# Holding a Mixed Surface: A Nanobody on EIICBA-Glc 2

How does a small protein grip a surface that is greasy in one place and charged in the next? Our target, EIICBA-Glc 2 from Pasteurellaceae (the sequence may be one domain of it), poses that problem. Leucines, valines and isoleucines lie among arginines, a lysine and acids, and exposed strand edges offer backbone hydrogen bonds. A binder must cover the nonpolar parts and still find a partner for each charge.

Nothing here comes from a binding experiment: structures and outcomes alike are computed.

Target sequence: MGILDSLKNRCCTKKATTESSSSALSLEDKAEKFIEALGGSGNIEVLDTCITRLRLVLKDRSLVNKTRLNELGSKGNVKVGEFGLQVIIGSKAIPLAEVMRTKL

The binder is a nanobody, numbered sequentially along its chain.

Starting nanobody: QVQLQQSGGGLVQAGGSLRLSCAASGRTRIVSIMGWFRQAPGKEREFVGGIDRIEATTTYADSVRGRFTISRDDAKATVYLQMNSLKPEDTAVYYCATRARSDGYPSFSGLDIWGQGTQVTVSS

This design is our first parent. Each candidate is compared with the current parent, and replaces it only if it is predicted to bind better.

## Ile54 to Leu, Arg101 to Ser, Tyr105 to Arg

Does the candidate with all three replacements outperform the parent at predicted binding? No, it is expected to underperform badly. In the parent, Ile54 packs against target Arg55, Leu56 and Val57, and Tyr105 covers target Lys8, Cys12 and Ile51, while Arg101 has no steady contact. The model places none of the three new side chains with confidence. Leucine is as greasy as isoleucine, so the contacts alone don't tell us which replacement does the harm.

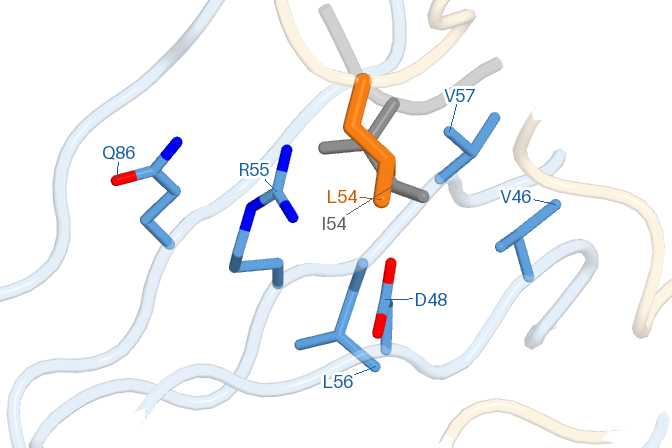
Ile54 to Leu, with the old side chain in gray, the new one in orange and target residues including Arg55, Leu56 and Val57 in blue. In every panel, a dashed line is a polar contact in that particular model; the discussion ignores those that don't recur across predictions.

## Arg99 to Lys, Phe108 to Tyr

Suppose we are deciding whether to order this double replacement. Is it predicted to bind better or worse than the parent? Worse. Arg99 forms a salt bridge with target Asp48 and its side chain hydrogen-bonds to the backbone of Thr49; Lys99 keeps the positive charge but holds neither contact steadily. Tyr108 keeps Phe108's contacts with target Leu4 and Leu7. The loss at 99 is the likelier cause, though the two were not tested apart.

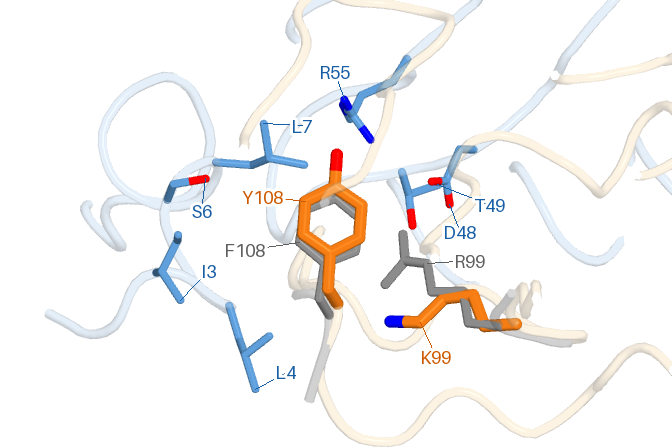
Arg99 to Lys and Phe108 to Tyr, with target residues including Leu4, Leu7, Asp48 and Thr49.

## Asp52 to Glu

Claim: this candidate and the parent are predicted to bind about equally. True or false? False; the candidate is predicted to bind worse. Yet Glu52 still packs on target Leu7 and still pairs with target Arg55. The changes lie nearby: binder Arg29 loses its hydrogen bond to the backbone of Leu104, and Ile54 loses Leu56. Perhaps the longer acid disturbs its neighbors.

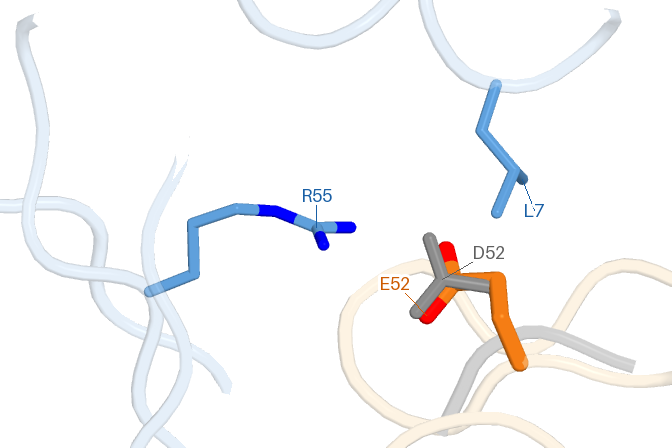
Asp52 to Glu, beside target residues Leu7 and Arg55.

## Ile30 to Tyr

Should we expect this replacement to leave predicted binding intact, or change it? Change it, for the worse. Ile30 packs on target Arg101, whereas the model finds no dependable position for Tyr30. One plausible reason is size: the bulkier aromatic ring may not fit in the space isoleucine occupies.

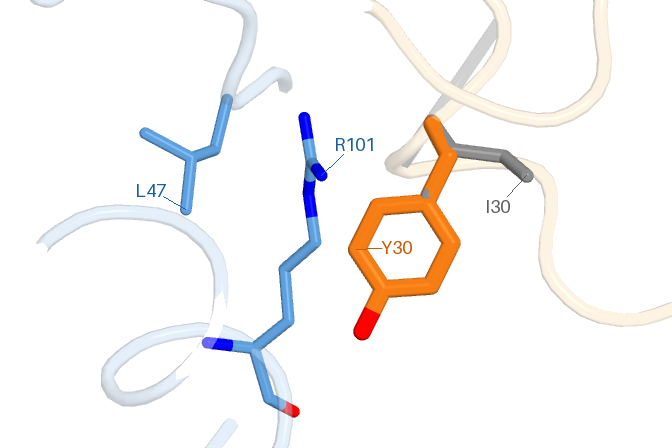
Ile30 to Tyr, with target residues Leu47 and Arg101.

## Arg29 to Trp, Ile30 to Val, Ser32 to His

Does this triple replacement outperform the parent at predicted binding? No, it falls far short. Arg29 does a great deal in the parent: its side chain hydrogen-bonds to the backbone of target Ser41, Ile44 and Leu104, and its own backbone pairs with that of Leu47. Ser32 hydrogen-bonds to target Asp48. None of the replacements has a reliable modelled position. Tryptophan cannot supply arginine's charge or its several hydrogen bonds, which may matter here, but the three effects remain tangled.

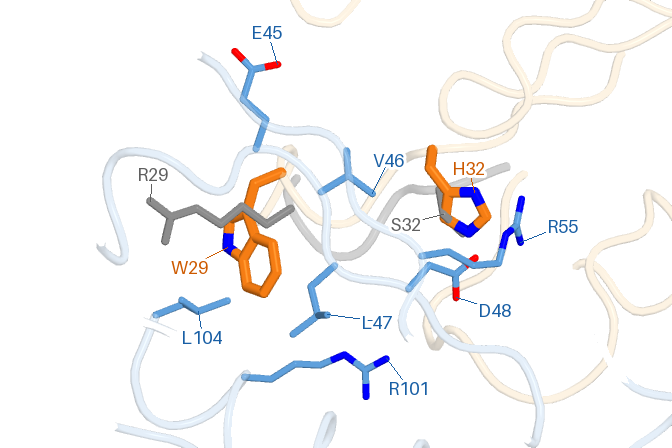
Arg29 to Trp and Ser32 to His, with target residues including Glu45, Leu47, Asp48 and Leu104.

## Arg27 to Val

Would we order this one? Is it predicted to bind better or worse than the parent? Worse. The side chain of Arg27 hydrogen-bonds to the backbone of target Arg101; Val27 makes no steady contact. Valine's side chain cannot hydrogen-bond at all, which probably accounts for much of the drop. Binder Ile30 also loses its packing on Arg101, and Arg99 its hydrogen bond to the backbone of Thr49.

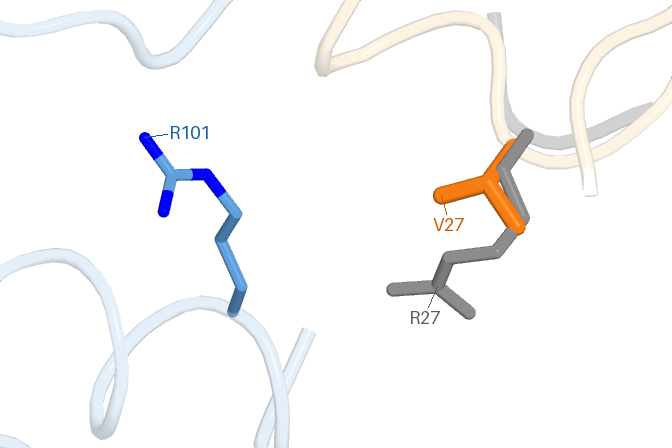
Arg27 to Val, beside target residue Arg101.

## Arg29 to Asn, Tyr105 to Arg

Claim: this candidate matches the parent in predicted binding. True or false? False; it is predicted to bind far worse. Arg29's network along the target strand and Tyr105's packing on Lys8, Cys12 and Ile51 both give way to side chains the model cannot place securely. Asparagine is shorter and uncharged, so it is a poor stand-in for arginine, but this pairing cannot apportion the blame.

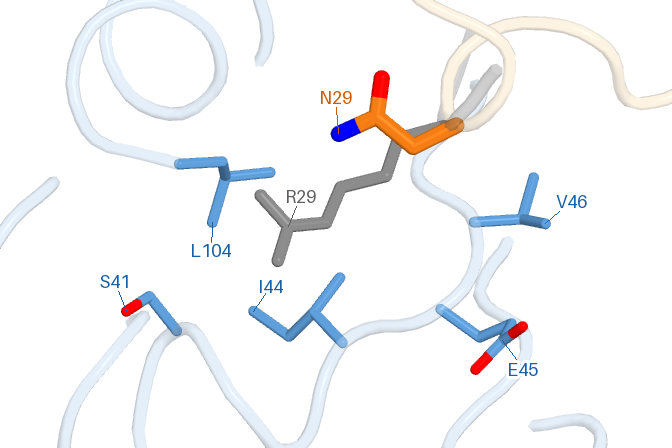
Arg29 to Asn, with target residues including Ser41, Ile44, Glu45 and Leu104.

## Ile54 to Asp

Should we expect this single replacement to leave predicted binding intact, or change it? Change it, and much for the worse. Ile54 lies against target Arg55, Leu56 and Val57. An acid might seem welcome beside Arg55, but Asp54 gets no trustworthy placement. The likely cost is a charge where a nonpolar side chain had covered Leu56 and Val57.

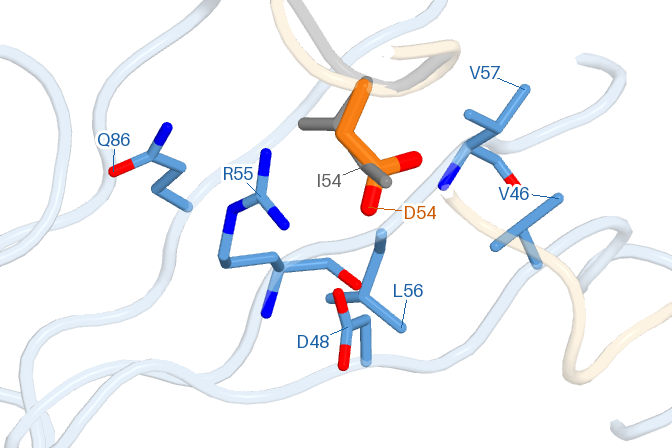
Ile54 to Asp, laid onto the earlier design's pose, with target residues including Arg55, Leu56 and Val57.

## Ile54 to Leu, Tyr105 to Arg, Phe108 to Tyr

Does this combination outperform the parent at predicted binding? No, it is predicted to do far worse. The contacts of Ile54 with the target strand, of Tyr105 around Cys12, and of Phe108 with Leu4 and Leu7 all lose their confident modelled counterparts. Tyr108 kept its contacts in an earlier candidate, so the trouble may lie elsewhere in the trio, but the contacts do not say where.

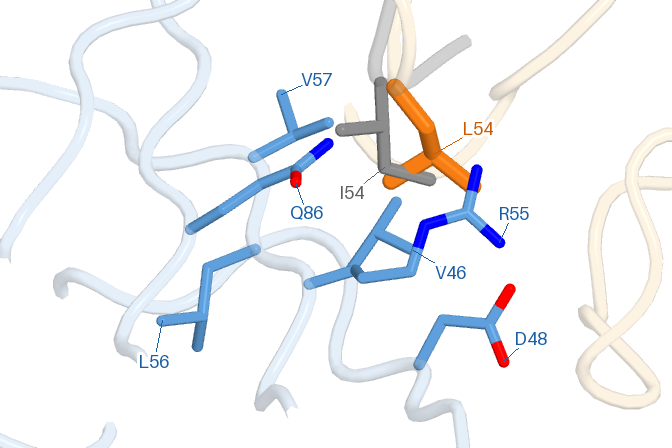
Ile54 to Leu, with target residues including Arg55, Leu56 and Val57.

## Arg29 to Leu, Asp103 to Ile, Ser109 to Trp

If we ordered this candidate, should we expect better or worse binding than the parent's? Worse, by prediction. Leu29 packs well on target Ile44, Val46, Leu47 and Leu104, and keeps the backbone pairing with Leu47. What it lacks is arginine's side-chain hydrogen bonds to the target backbone, a plausible cause. Position 103 only grazes target Ile94 before and after, and Trp109 packs on Leu4 just as Ser109 does.

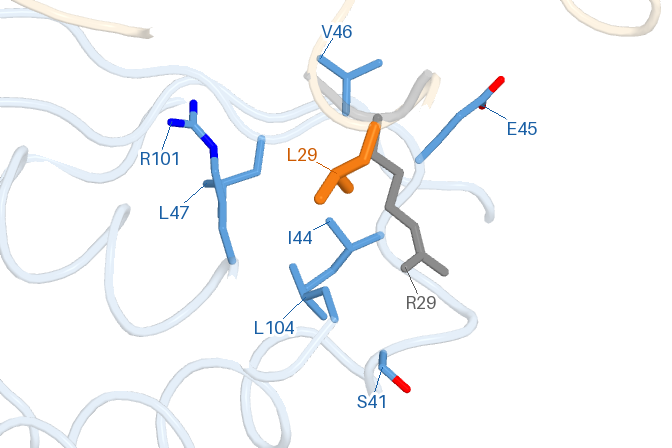
Arg29 to Leu, with target residues including Ile44, Val46, Leu47 and Leu104.

## Ile30 to Ser, Ser102 to Leu, Phe108 to Trp

Claim: this candidate and the parent are predicted to bind about equally. True or false? False; the candidate is predicted to bind far better, and all three replacements carry forward. Ser102 trades side-chain hydrogen bonds to target Asp48 and Arg101 for leucine's broader packing on Asp48, Thr49, Ala97, Glu98 and Arg101, while its backbone still bonds to Thr49. Trp108 keeps Phe108's contacts and adds a hydrogen bond to Ser6. Ser30 touches Leu47 and Arg101 only lightly. Added nonpolar surface at 102 probably helps, but no one replacement can claim the gain.

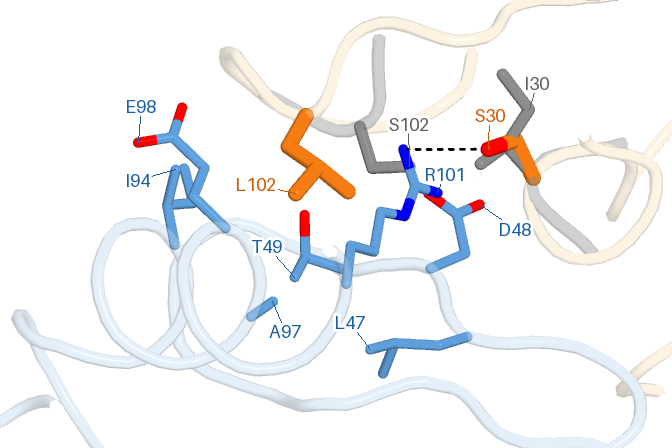
Ile30 to Ser and Ser102 to Leu, with target residues including Asp48, Thr49, Ala97 and Arg101.

## Ile54 to Gln, Arg99 to His

Against this new parent, should we expect the pair to leave predicted binding intact, or change it? Change it, greatly for the worse. Ile54 still packs on target Arg55, Leu56 and Val57, and Arg99 still bridges to Asp48. Neither Gln54 nor His99 is modelled with confidence. Polar glutamine is a weak match for that nonpolar patch, and histidine is less reliably charged than arginine; either could contribute.

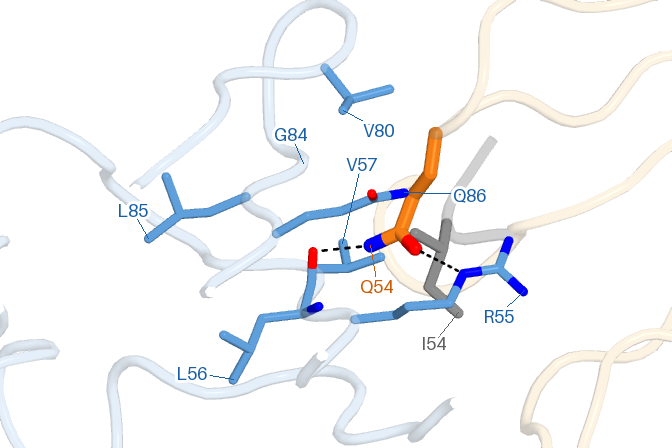
Ile54 to Gln, with target residues including Arg55, Leu56, Val57 and Val80.

## Ser30 to Thr, Ser32 to Asp

Does this candidate outperform the parent at predicted binding? No, it is predicted to fall well behind. Ser32 hydrogen-bonds to target Asp48, and Ser30 has only light contacts. Both new side chains lack a confident position. Asp32 would set one negative charge near another, so repulsion is a reasonable suspect, although Thr30 comes along with it.

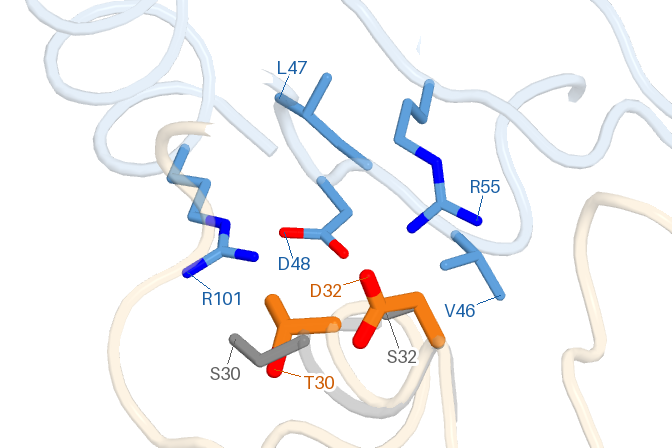
Ser30 to Thr and Ser32 to Asp, laid onto the earlier design's pose, with target residues including Leu47, Asp48 and Arg101.

## Arg53 to Tyr, Ser109 to Lys

Should we order this pair? Is it predicted to bind better or worse than the parent? Better, so both replacements join the parent. Lys109 packs on target Leu4 and forms a salt bridge with Asp5, where Ser109 only brushed Leu4. Tyr53 makes light contact with Val46 and Val57, in place of Arg53's packing on Val46. There are losses too: Glu55 gives up its hydrogen bond to Gln86, and Ser107 its bond to the backbone of Leu4. The new charge pairing is the likeliest source of the gain, though not an isolated one.

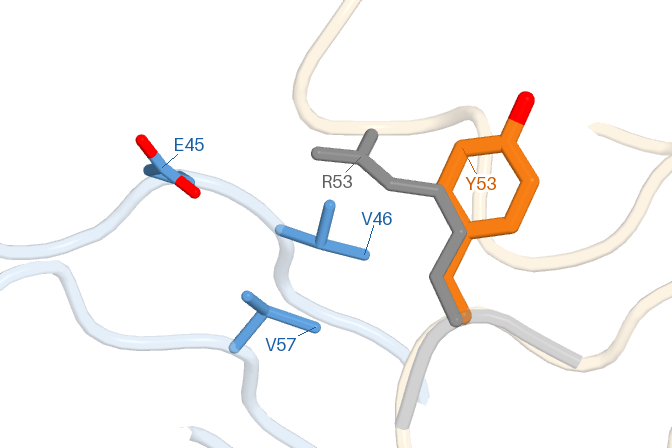
Arg53 to Tyr, with target residues Glu45, Val46 and Val57.

## Ser30 to Asp, Trp108 to Phe

Claim: this candidate equals the parent in predicted binding. True or false? False; it is predicted to bind far worse. In the parent, Ser30 hydrogen-bonds to target Arg101, and Trp108 packs on Leu4 and Leu7 while hydrogen-bonding to Ser6. Phenylalanine's side chain cannot make that last bond. Yet Phe108 served in the starting design, and Asp30 might have been expected to suit Arg101, so the contacts leave the size of the drop unexplained.

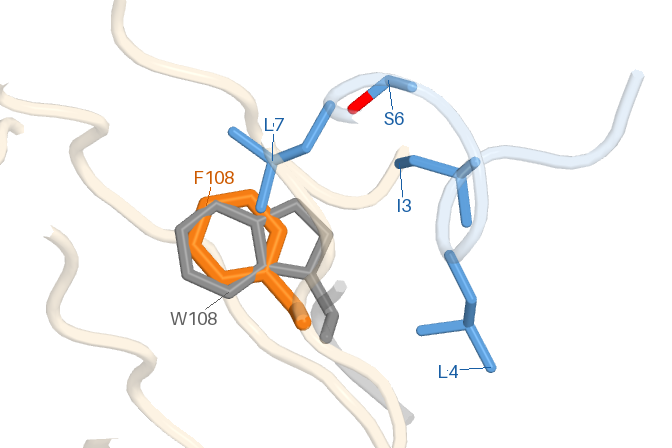
Trp108 to Phe, laid onto the earlier design's pose, with target residues Ile3, Leu4, Ser6 and Leu7.

## Glu55 to Thr

Should we expect this replacement to leave predicted binding intact, or change it? Change it, for the better, and Thr55 is carried forward. Glu55 packs on target Arg10 and Val80; Thr55 keeps only Val80, while binder Pro106 gains packing on Leu7. Perhaps a small, uncharged side chain simply suits Val80 better than an acid does.

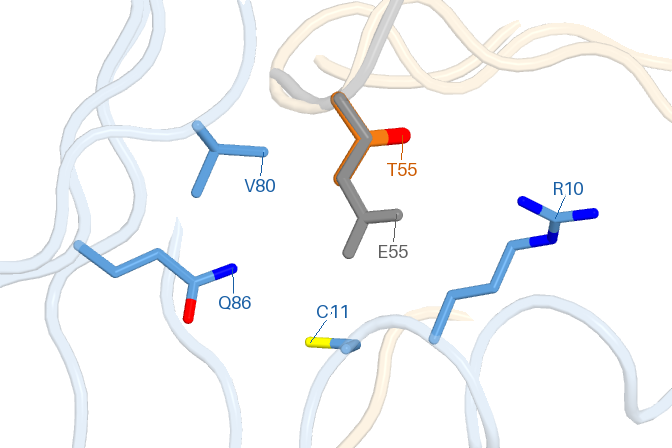
Glu55 to Thr, with target residues Arg10, Cys11, Val80 and Gln86.

## Tyr105 to Arg

Does this replacement, now on its own, outperform the parent at predicted binding? No, the two are expected to perform alike, and the parent stays. That is surprising, since Tyr105 packs on target Lys8, Cys12, Cys50 and Ile51, while Arg105 only skims Cys12 and Ile51. Hydrogen bonds from Thr59 and Trp108 to Ser6 vanish as well. The contacts do not explain the even result. It does suggest that Arg105 was not the main fault in the earlier combinations, though the parent was different then.

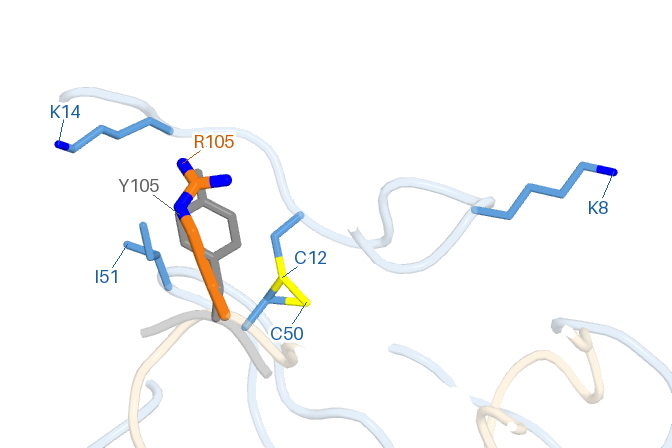
Tyr105 to Arg, with target residues Lys8, Cys12, Lys14, Cys50 and Ile51.

## Thr57 to Ser

Would ordering this candidate be expected to bring better or worse binding than the parent? Neither; the prediction is about the same, and Thr57 remains. Both side chains pack on target Arg10. Threonine and serine are both small and share a hydroxyl group, so a near tie is unsurprising. Pro106 loses its packing on Cys50, with no clear predicted penalty.

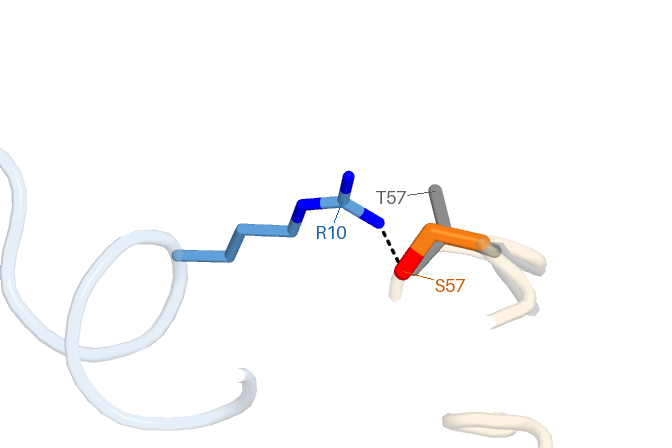
Thr57 to Ser, beside target residue Arg10.

## What this target wants from a binder

The overall best is the parent that took on Thr55. It differs from the start by Ser30, Tyr53, Thr55, Leu102, Trp108 and Lys109, and is predicted to bind far better.

Final nanobody: QVQLQQSGGGLVQAGGSLRLSCAASGRTRSVSIMGWFRQAPGKEREFVGGIDYITATTTYADSVRGRFTISRDDAKATVYLQMNSLKPEDTAVYYCATRARLDGYPSWKGLDIWGQGTQVTVSS

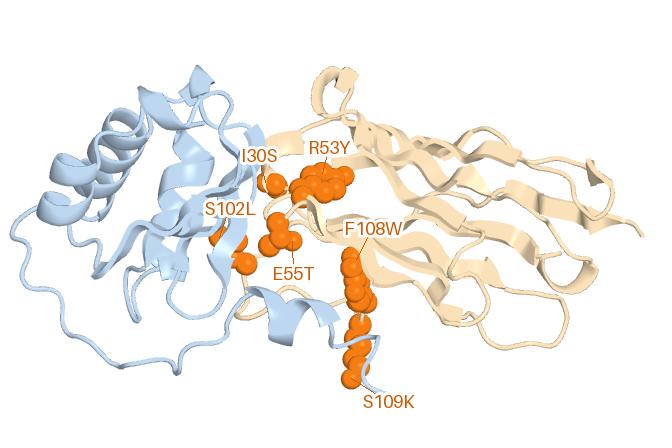
The whole final complex, with the target in pale blue, the binder in pale orange and the side chains that differ from the start as orange spheres.

What do the predictions favor? First, a nonpolar side chain at 54, over target Arg55, Leu56 and Val57. Aspartate alone fails there; glutamine and leucine fail only in company, so isoleucine is the safe choice rather than a proven necessity.

Second, well-matched charges. Asp52 faces target Arg55, and even glutamate is predicted to be worse. Arg99 faces Asp48, and neither lysine nor histidine does well there, though each was tested with a partner. Lys109 meets Asp5 in a pair of replacements that is predicted to help.

Third, arginine at 29, where side-chain hydrogen bonds reach the target backbone. Tryptophan, asparagine and leucine all appear in weaker candidates, always alongside other changes. Arg27 mattered in the starting design, but has no listed contact in the final one.

Around target Asp48 and Arg101, the best design combines small serines at 30 and 32 with a greasy leucine at 102. Tyrosine at 30 is predicted to hurt, and an acid at 32, near Asp48, looks risky. At 108, an aromatic side chain covers Leu4 and Leu7, and tryptophan can also bond to Ser6. At 55, small and uncharged is favored over acidic.

Positions 105 and 57 look forgiving in the late parent: arginine and serine, respectively, are predicted to make little difference. So the advice is to protect the nonpolar patch and the charge pairs first, and to avoid burying a charge against grease or setting like charges together. A long contact list is no guarantee, as Tyr105 shows.